Scientist: The target is a YqzH-like protein from Fictibacillus, and the binder is an antibody Fv, numbered sequentially along each chain.

Target: MEEHLLRKWLEKALLTYFDDKETIPYTEKEYALLLEHIQKEWQTAEGSDPYLAVQDVVYDFVTQQ

Starting design: VH: QVQLVQSGAEVKKPGSSVKVSCKASGGSISTEPVSWVRQAPGQGLEWMGWILLAVDKTNYAQKFQGRVIITADESSNTAYMELNSLKSEDTAVYYCAKRELGSTIIIGGKTYVDKDIWGQGTMVTVSS VL: DIVLTQTPLSLPVSLGDQASISCRSSQSSPNKNVPSLVHWYLQKPGQSPKLLIYKTSTRASGVPDRFSGSGSGTDFTLKISRVEAEDLGVYFCSQNQVGQEPTFGAGTKLELK

In silico complex, binder last:
């Protein structure tokens, strides 16, 4: 999966929780960490939907605060 | 195969401090949140805070702000919770817990969440 | 803080009974795009809590099919279709909403009559 597409999906998923891109409070370090976990879930669960992996990681991250 | 092993029970006097360790085996302490939760005898669960070392972030429950310090050391794969100015009300079992980010798995065509991992707990008794 | 009220606090059963535990939240999710969700834990005597149900209805791996969760808004339920001896212990619900500290219900003790 091309990382720039996955990042677009990540940003869209975050907009479920935040009003717009400017209100998303996360740093580039946090984005990199989230993309790492998304790729790990998608790669280790063959047949899993990349969209599902994005939704899972985002929910887990935003609710752990 | 991931386990969290906590330091042993402690008996402390009021006004002192305790530092509980939580060592992970099989997995990284730095790339997933590590949470601390306590349980007073016969009581429910109380969230204290968490650390996500890979992004240098901590968060503390308001009740413990100013008394709790949560840290972690990547080289030893160990998280720590220090509670200062101990009172008798701080007598409790202290747990660390770790949950994978992105924990959905599929078994036999059904969707499950992978388990979170809890340490065995550390009894801290505060008495004069 | 979001208060979770569990009922009953004690649930005496015979093995093989169906059991039902309620968790009521003091408020629903303020974000219309995000449903209110709870998680369920079992704590057996002398053990740490273990996750049973995540996001109201998704079982943790290794949790038997006799456990099911449901609910929406402020009302959530854990059901055990046929209680076994290994199911005895204290059940907690919890919530983790964005912008809120995690909170737990006071627990429901599932015990033999």
């Amino acid at each position: 999966m091309e990382e720039h597409l996955l990042r677009k999906w990540l940003e869209k998923a975050l907009l479920t929780y935040f009003d717009d891109k400017e209100t998303i409070p996360y740093t580039e370090k946090e984005y990199a960490l989230l993309l790492e976990h998304i790729q790990k879930e998608w790669q280790t669960a063959e047949g899993s939907d990349p969209y599902l992996a994005v939704q899972d990681v985002v929910y887990d991250f935003v609710t752990q605060q | 195969q991931v386990q969290l092993v906590q330091s042993g029970a402690e008996v402390k006097k009021p006004g002192s401090s305790v530092k509980v360790s939580c060592k992970a085996s099989g997995g990284s302490i730095s790339t997933e949140p590590v949470s601390w939760v306590r349980q007073a005898p016969g009581q429910g669960l109380e969230w204290m805070g968490w650390i996500l070392l890979a992004v240098d972030k901590t968060n503390y429950a308001q009740k413990f702000q100013g008394r709790v310090i949560i840290t972690a050391d990547e080289s030893s794969n160990t998280a720590y919770m220090e509670l200062n100015s101990l009172k008798s009300e701080d007598t409790a079992v202290y747990y660390c817990a770790k949950r994978e980010l992105g924990s959905t798995i599929i078994i036999g065509g059904k969707t499950y969440v992978d388990k979170d991992i809890w340490g065995q707990g550390t009894m801290v008794t505060v008495s004069s | 803080d979001i208060v979770l009220t569990q009922t009953p606090l004690s649930l005496p059963v015979s093995l093989g009974d169906q059991a039902s535990i309620s968790c009521r939240s003091s408020q629903s999710s303020p974000n219309k795009n995000v449903p209110s969700l709870v998680h369920w834990y079992l704590q057996k005597p002398g053990q740490s809590p273990k996750l049973l149900i995540y996001k109201t209805s998704t079982r943790a791996s290794g949790v038997p099919d006799r456990f099911s969760g449901s609910g929406s808004g402020t009302d959530f339920t854990l059901k055990i279709s046929r209680v076994e001896a290994e199911d005895l212990g204290v059940y907690f619900c919890s919530q983790n909403q964005v912008g809120q500290e995690p909170t737990f219900g006071a627990g429901t003790k599932l015990e033999l009559k």

How does it sit?

Colleague: Structures and binding outcomes here are all computed, not measured. Heavy CDR-H2 covers target L33 and F61, with heavy D56 and K57 forming salt bridges to target K29 and E30. In CDR-H3, heavy L101 rests against target H37, D60 and F61. The light chain surrounds target Y59 and reaches target Y17.

Scientist: Judge heavy S103→D/light L37→Y/light Y54→F: does binding drop?

Colleague: Yes, predicted binding drops steeply, and no reliable pose emerges. Heavy D103 puts a negative charge near target E41 and D60, light Y37 adds bulk where leucine meets target Y59, and light F54 lacks the hydroxyl that bonds to target D60. Any could be responsible.

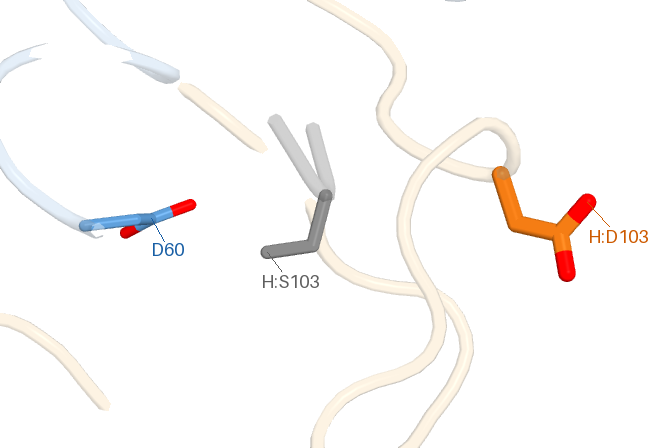
Heavy S103→D overlaid on the earlier pose by target D60, with the old side chain gray, the new orange and target residues blue. Only one of the repeated predictions is pictured each time, with dashes for its possible hydrogen bonds; the discussion ignores those that don't recur across predictions.

Scientist: Is heavy N59→P/R99→L expected to enhance or reduce affinity?

Colleague: Expected to reduce it greatly, again without a trustworthy pose. Heavy N59 hydrogen-bonds to the backbone of target Q65, which proline cannot do. Heavy R99 only grazes target Q64, though leucine removes a charge near the interface.

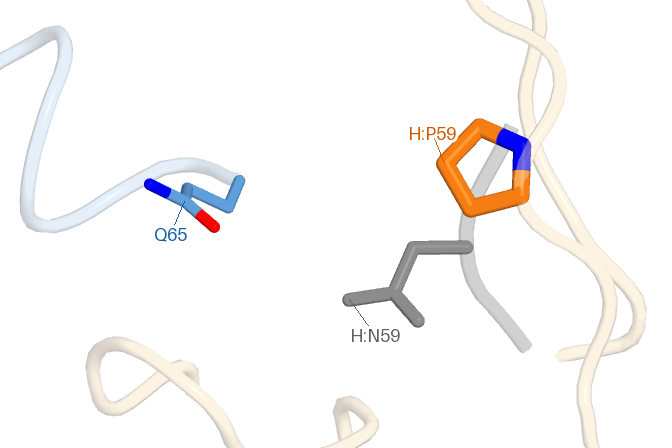
Heavy N59→P beside target Q65.

Scientist: I wonder whether heavy E100→Y/heavy L101→G/light Y54→V makes a weaker binder.

Colleague: Yes, weaker in the prediction, and the pose shifts. Heavy position 100 loses its salt bridge to target K40, glycine gives up heavy L101's hold on target H37, D60 and F61, and light V54 reaches neither target Y59 nor D60. The starting design remains the running best.

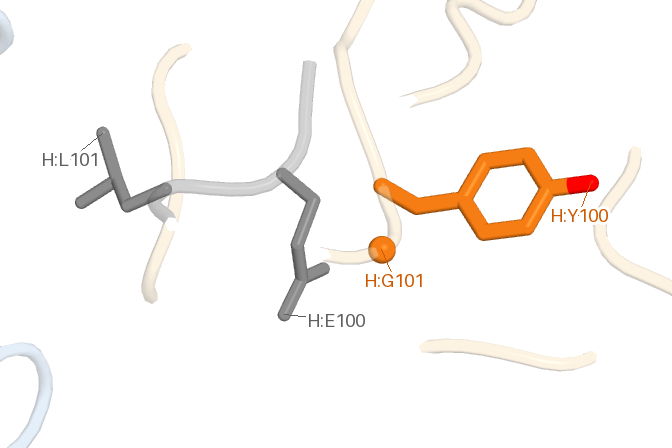
Heavy L101→G/E100→Y, with the old binder overlaid on the new pose and no target residue near enough to draw.

Scientist: Suppose someone swaps in heavy S103→G/light N96→G. Is that an upgrade?

Colleague: Yes, a predicted upgrade, and the new running best. Heavy S103 only brushes the target, whereas G103 makes backbone hydrogen bonds to target E41 and D56, and heavy T104 and I105 also bond to target E41. Glycine may let CDR-H3 turn its backbone toward these acids. Light G96 loosens contact with target T63, and its share is unknown.

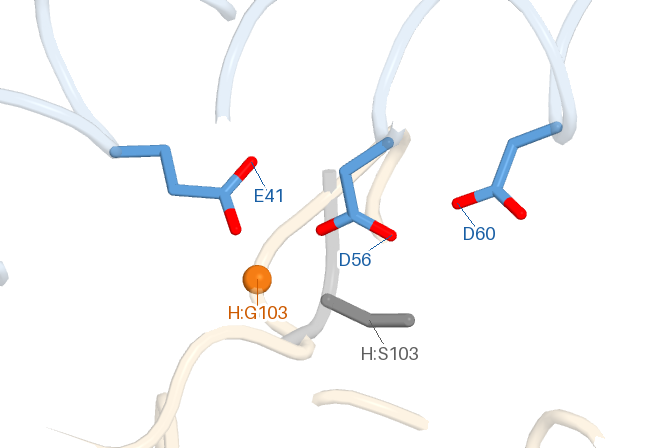
Heavy S103→G with target E41, D56 and D60.

Scientist: What's the verdict on heavy L52→H/light Y54→F?

Colleague: Very unfavourable in the model, with no dependable pose. Polar histidine replaces a leucine lying against hydrophobic target L33 and F61, while phenylalanine removes light Y54's bond to target D60. Both are plausible causes.

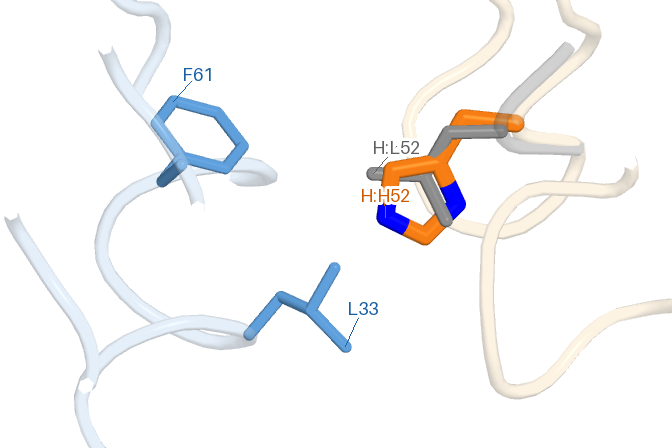
Heavy L52→H next to target L33 and F61.

Scientist: Judge heavy E100→I/heavy T111→R/light V98→P: does binding fall?

Colleague: No, predicted binding climbs, making this the running best. Heavy T111 has no lasting contact, but arginine reaches target D56 for a salt bridge. Heavy I100 gives up the bridge to target K40, and light P98 keeps target Y17 while leaving V62. A more positive CDR-H3 probably suits this acidic patch, though no mutation is isolated.

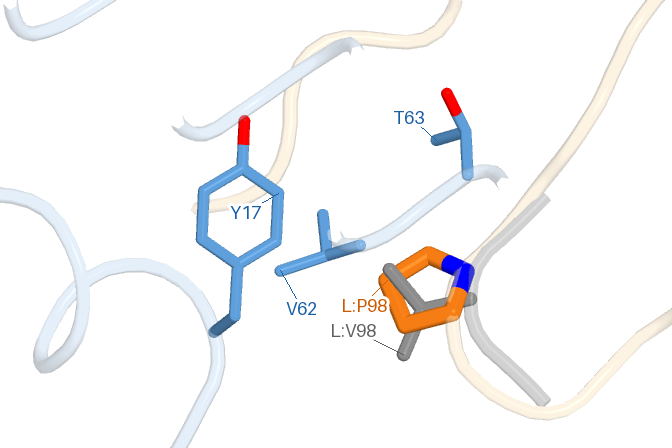
Light V98→P with target Y17, V62 and T63.

Scientist: Is heavy G102→Y/light N31→D/light L37→I expected to enhance or reduce affinity?

Colleague: Expected to reduce it. Heavy Y102 leans on target K40 and E41 and keeps glycine's backbone bond to target T44, but loses the one to E41. Heavy I106 also leaves target A45. Light D31 still skims target T16 and Y17, and light I37 still meets target Y59, so the loop may simply resist the bulk.

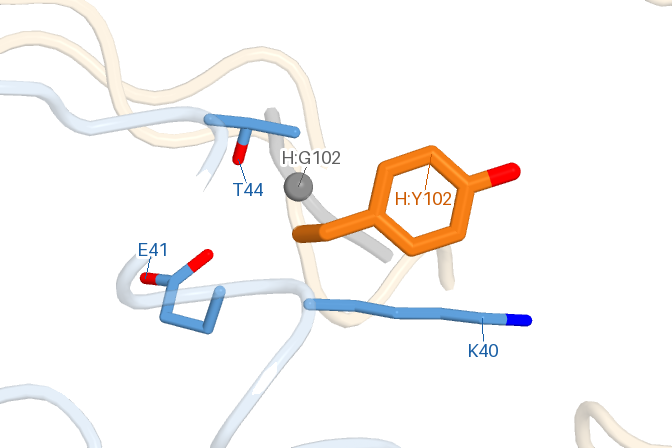
Heavy G102→Y with target K40, E41 and T44.

Scientist: Might heavy I106→T/light N31→R make a weaker binder?

Colleague: Not weaker; it is predicted stronger and becomes the running best. Where asparagine hardly reaches, light R31 bonds to the backbone of target T16 and Y17, lies along Y17 and F18, and forms a salt bridge with D19. Heavy T106 trades target A45 and S48 for E46, perhaps a better neighbour for a polar residue. Either could contribute.

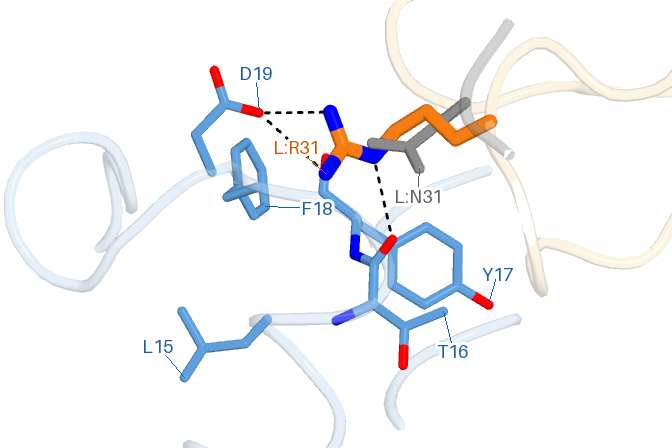
Light N31→R beside target L15, T16, Y17, F18 and D19.

Scientist: Suppose heavy L101→F/T104→I goes in. An upgrade?

Colleague: No, more of a wash in the prediction, so it isn't kept. Heavy F101 retains leucine's partners and adds target V57. Heavy I104 loses threonine's hydrogen bond to target D56, but bonds through its backbone to target E41 and T44. Gains and losses may cancel.

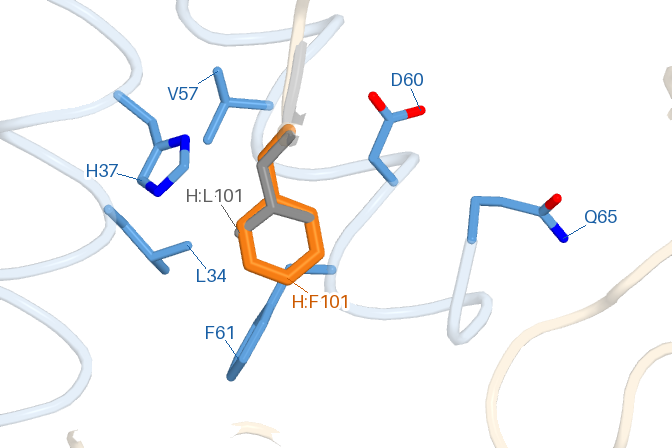
Heavy L101→F among target L34, H37, V57, D60, F61 and Q65.

Scientist: What's the verdict on heavy L101→F/light G96→R?

Colleague: Unfavourable, with weaker modelled binding. Heavy F101 touches the same residues as leucine. Light R96 presses on target T63, which glycine only grazes, while heavy W50 and L52 lose target F61. Since the previous design tolerates heavy F101, crowding by the arginine is the likelier cause.

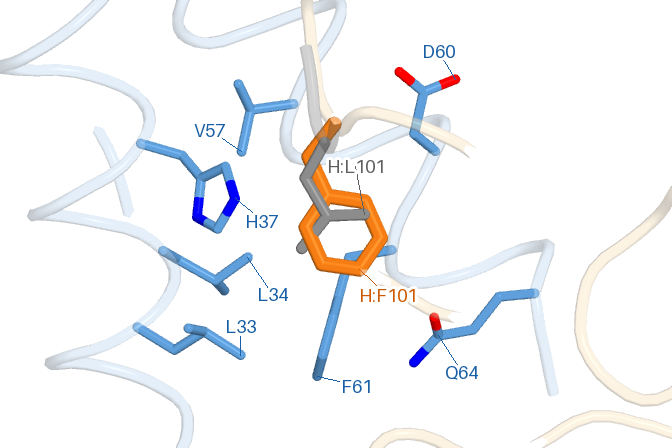
Heavy L101→F among target L33, L34, H37, V57, D60, F61 and Q64.

Scientist: Judge heavy A54→T/V55→F: does binding drop?

Colleague: Yes, it drops sharply in the prediction. Heavy F55 keeps target E30 and L33 but exchanges K29 for F61, and heavy T54 remains peripheral. Heavy L52 loses target L33, suggesting that larger side chains displace CDR-H2 from its seat.

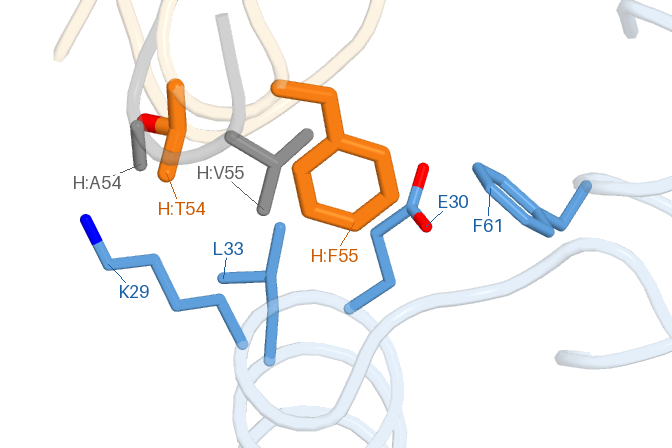
Heavy V55→F/A54→T with target K29, E30, L33 and F61.

Scientist: Is heavy G102→V/G108→N expected to enhance or reduce affinity?

Colleague: Expected to reduce it. In the running best, heavy G102 makes a backbone hydrogen bond to target D60; valine merely rests against it. Heavy N108 loses a faint contact with target E46. Like the tyrosine design, this hints that heavy position 102 prefers glycine.

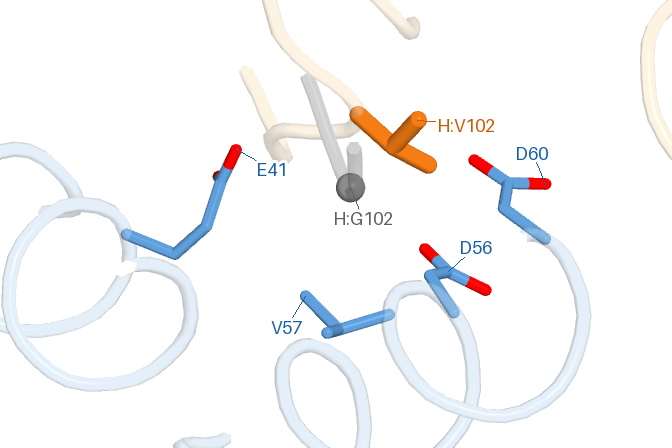
Heavy G102→V with target E41, D56, V57 and D60.

Scientist: Could you tell me whether heavy L101→F/heavy I105→R/light G96→R weakens binding?

Colleague: Yes, the model makes it a weaker binder. Light R96 gains a salt bridge to target D60 and a hydrogen bond to T63, heavy F101 adds target V57, and heavy R105 stays marginal. Yet heavy W47 and W50 lose their hold on target Q64 and F61, as in the other light R96 design. The new bonds may come at the expense of that fit.

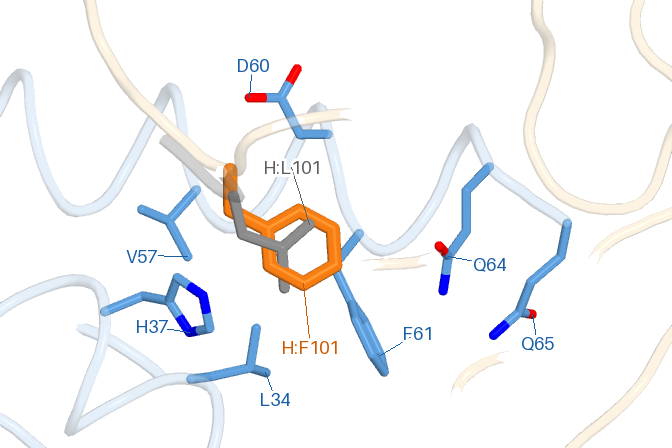
Heavy L101→F among target L34, H37, V57, D60, F61, Q64 and Q65.

Scientist: Suppose someone tries heavy K57→L/heavy R111→K/light K55→Y. Is that an upgrade?

Colleague: No, a major predicted downgrade. Heavy L57 keeps target F61 but loses the salt bridge to E30. Heavy K111 holds neither of arginine's bridges, to target E41 and D56. Light Y55 hydrogen-bonds to target D60 but gives up lysine's bridge to target D56. Together, that suggests pairing with the target's acids matters.

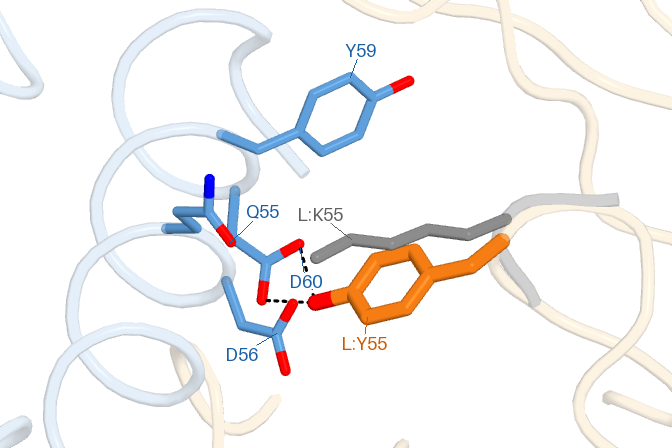
Light K55→Y with target Q55, D56, Y59 and D60.

Scientist: What's the verdict on heavy D56→N/heavy L101→S/light Y54→F?

Colleague: Strongly unfavourable for predicted binding. Neutral heavy N56 loses the salt bridge to target K29, small heavy S101 leaves target H37, D60 and F61, and light F54 lets go of target D60 and Q65. Every design replacing light Y54 fares worse, though always with other mutations present.

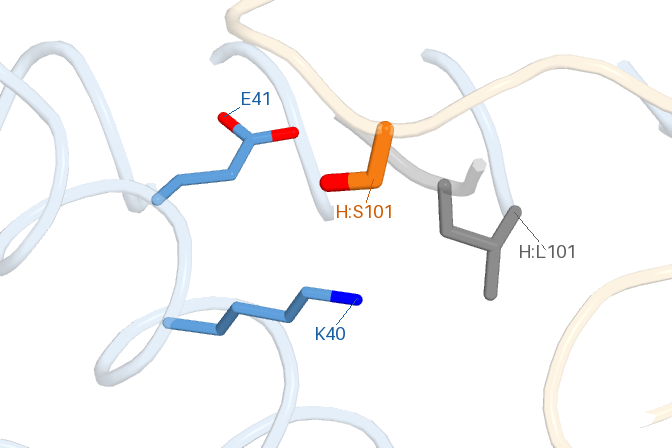
Heavy L101→S near target K40 and E41, with the old binder overlaid on the new pose.

Scientist: Judge heavy T104→I/light R31→N: does binding drop?

Colleague: No, predicted binding holds about steady, and the running best stays. Light N31 surrenders arginine's contacts from target T16 to D19, only brushing T16. Heavy I104 again exchanges its bond to target D56 for backbone bonds to E41 and T44. Either that compensates, or light R31 matters less than its contacts suggest.

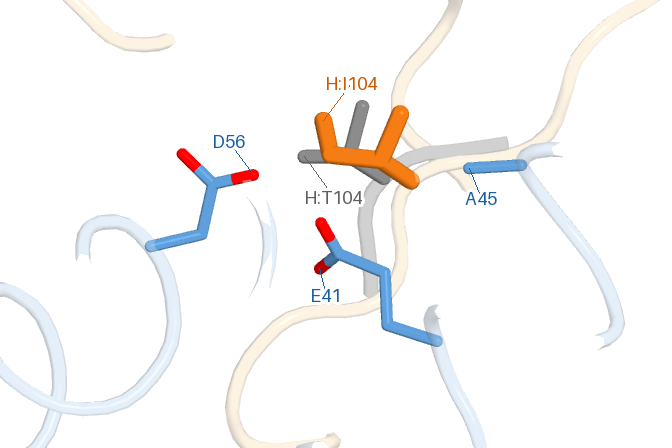
Heavy T104→I with target E41, A45 and D56.

Scientist: Which design is best overall?

Colleague: The one carrying heavy E100→I/S103→G/I106→T/T111→R and light N31→R/N96→G/V98→P. It is predicted to bind far better than the start, with a confidently modelled interface.

Final design: VH: QVQLVQSGAEVKKPGSSVKVSCKASGGSISTEPVSWVRQAPGQGLEWMGWILLAVDKTNYAQKFQGRVIITADESSNTAYMELNSLKSEDTAVYYCAKRILGGTITIGGKRYVDKDIWGQGTMVTVSS VL: DIVLTQTPLSLPVSLGDQASISCRSSQSSPRKNVPSLVHWYLQKPGQSPKLLIYKTSTRASGVPDRFSGSGSGTDFTLKISRVEAEDLGVYFCSQGQPGQEPTFGAGTKLELK

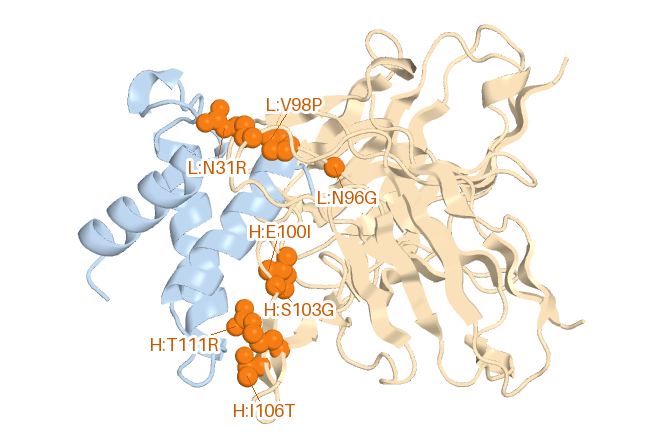
The final complex, target pale blue and binder pale orange, with side chains that differ from the start as orange spheres.

Scientist: What does this target want from a binder?

Colleague: The mutations come in groups, so these are inferences. The predictions favor compact hydrophobic residues at heavy 52 and 55 over target L33, and leucine or phenylalanine at heavy 101 against target H37 and F61. They favor complementary charges: heavy D56 for target K29, heavy K57 for target E30, heavy R111 for target E41 and D56, and light K55 for target D56. Light Y54 offers target D60 a hydroxyl, light L37 and H39 hold target Y59, and light R31 suits target D19 but may be replaceable. Glycine at heavy 102 and 103 seems to let the loop approach the acids.

They disfavor extra bulk at heavy 55 and 102 or light 96, small residues at heavy 101, added negative charge near the acidic patch, and new contacts that pull heavy W47 and W50 off target Q64 and F61.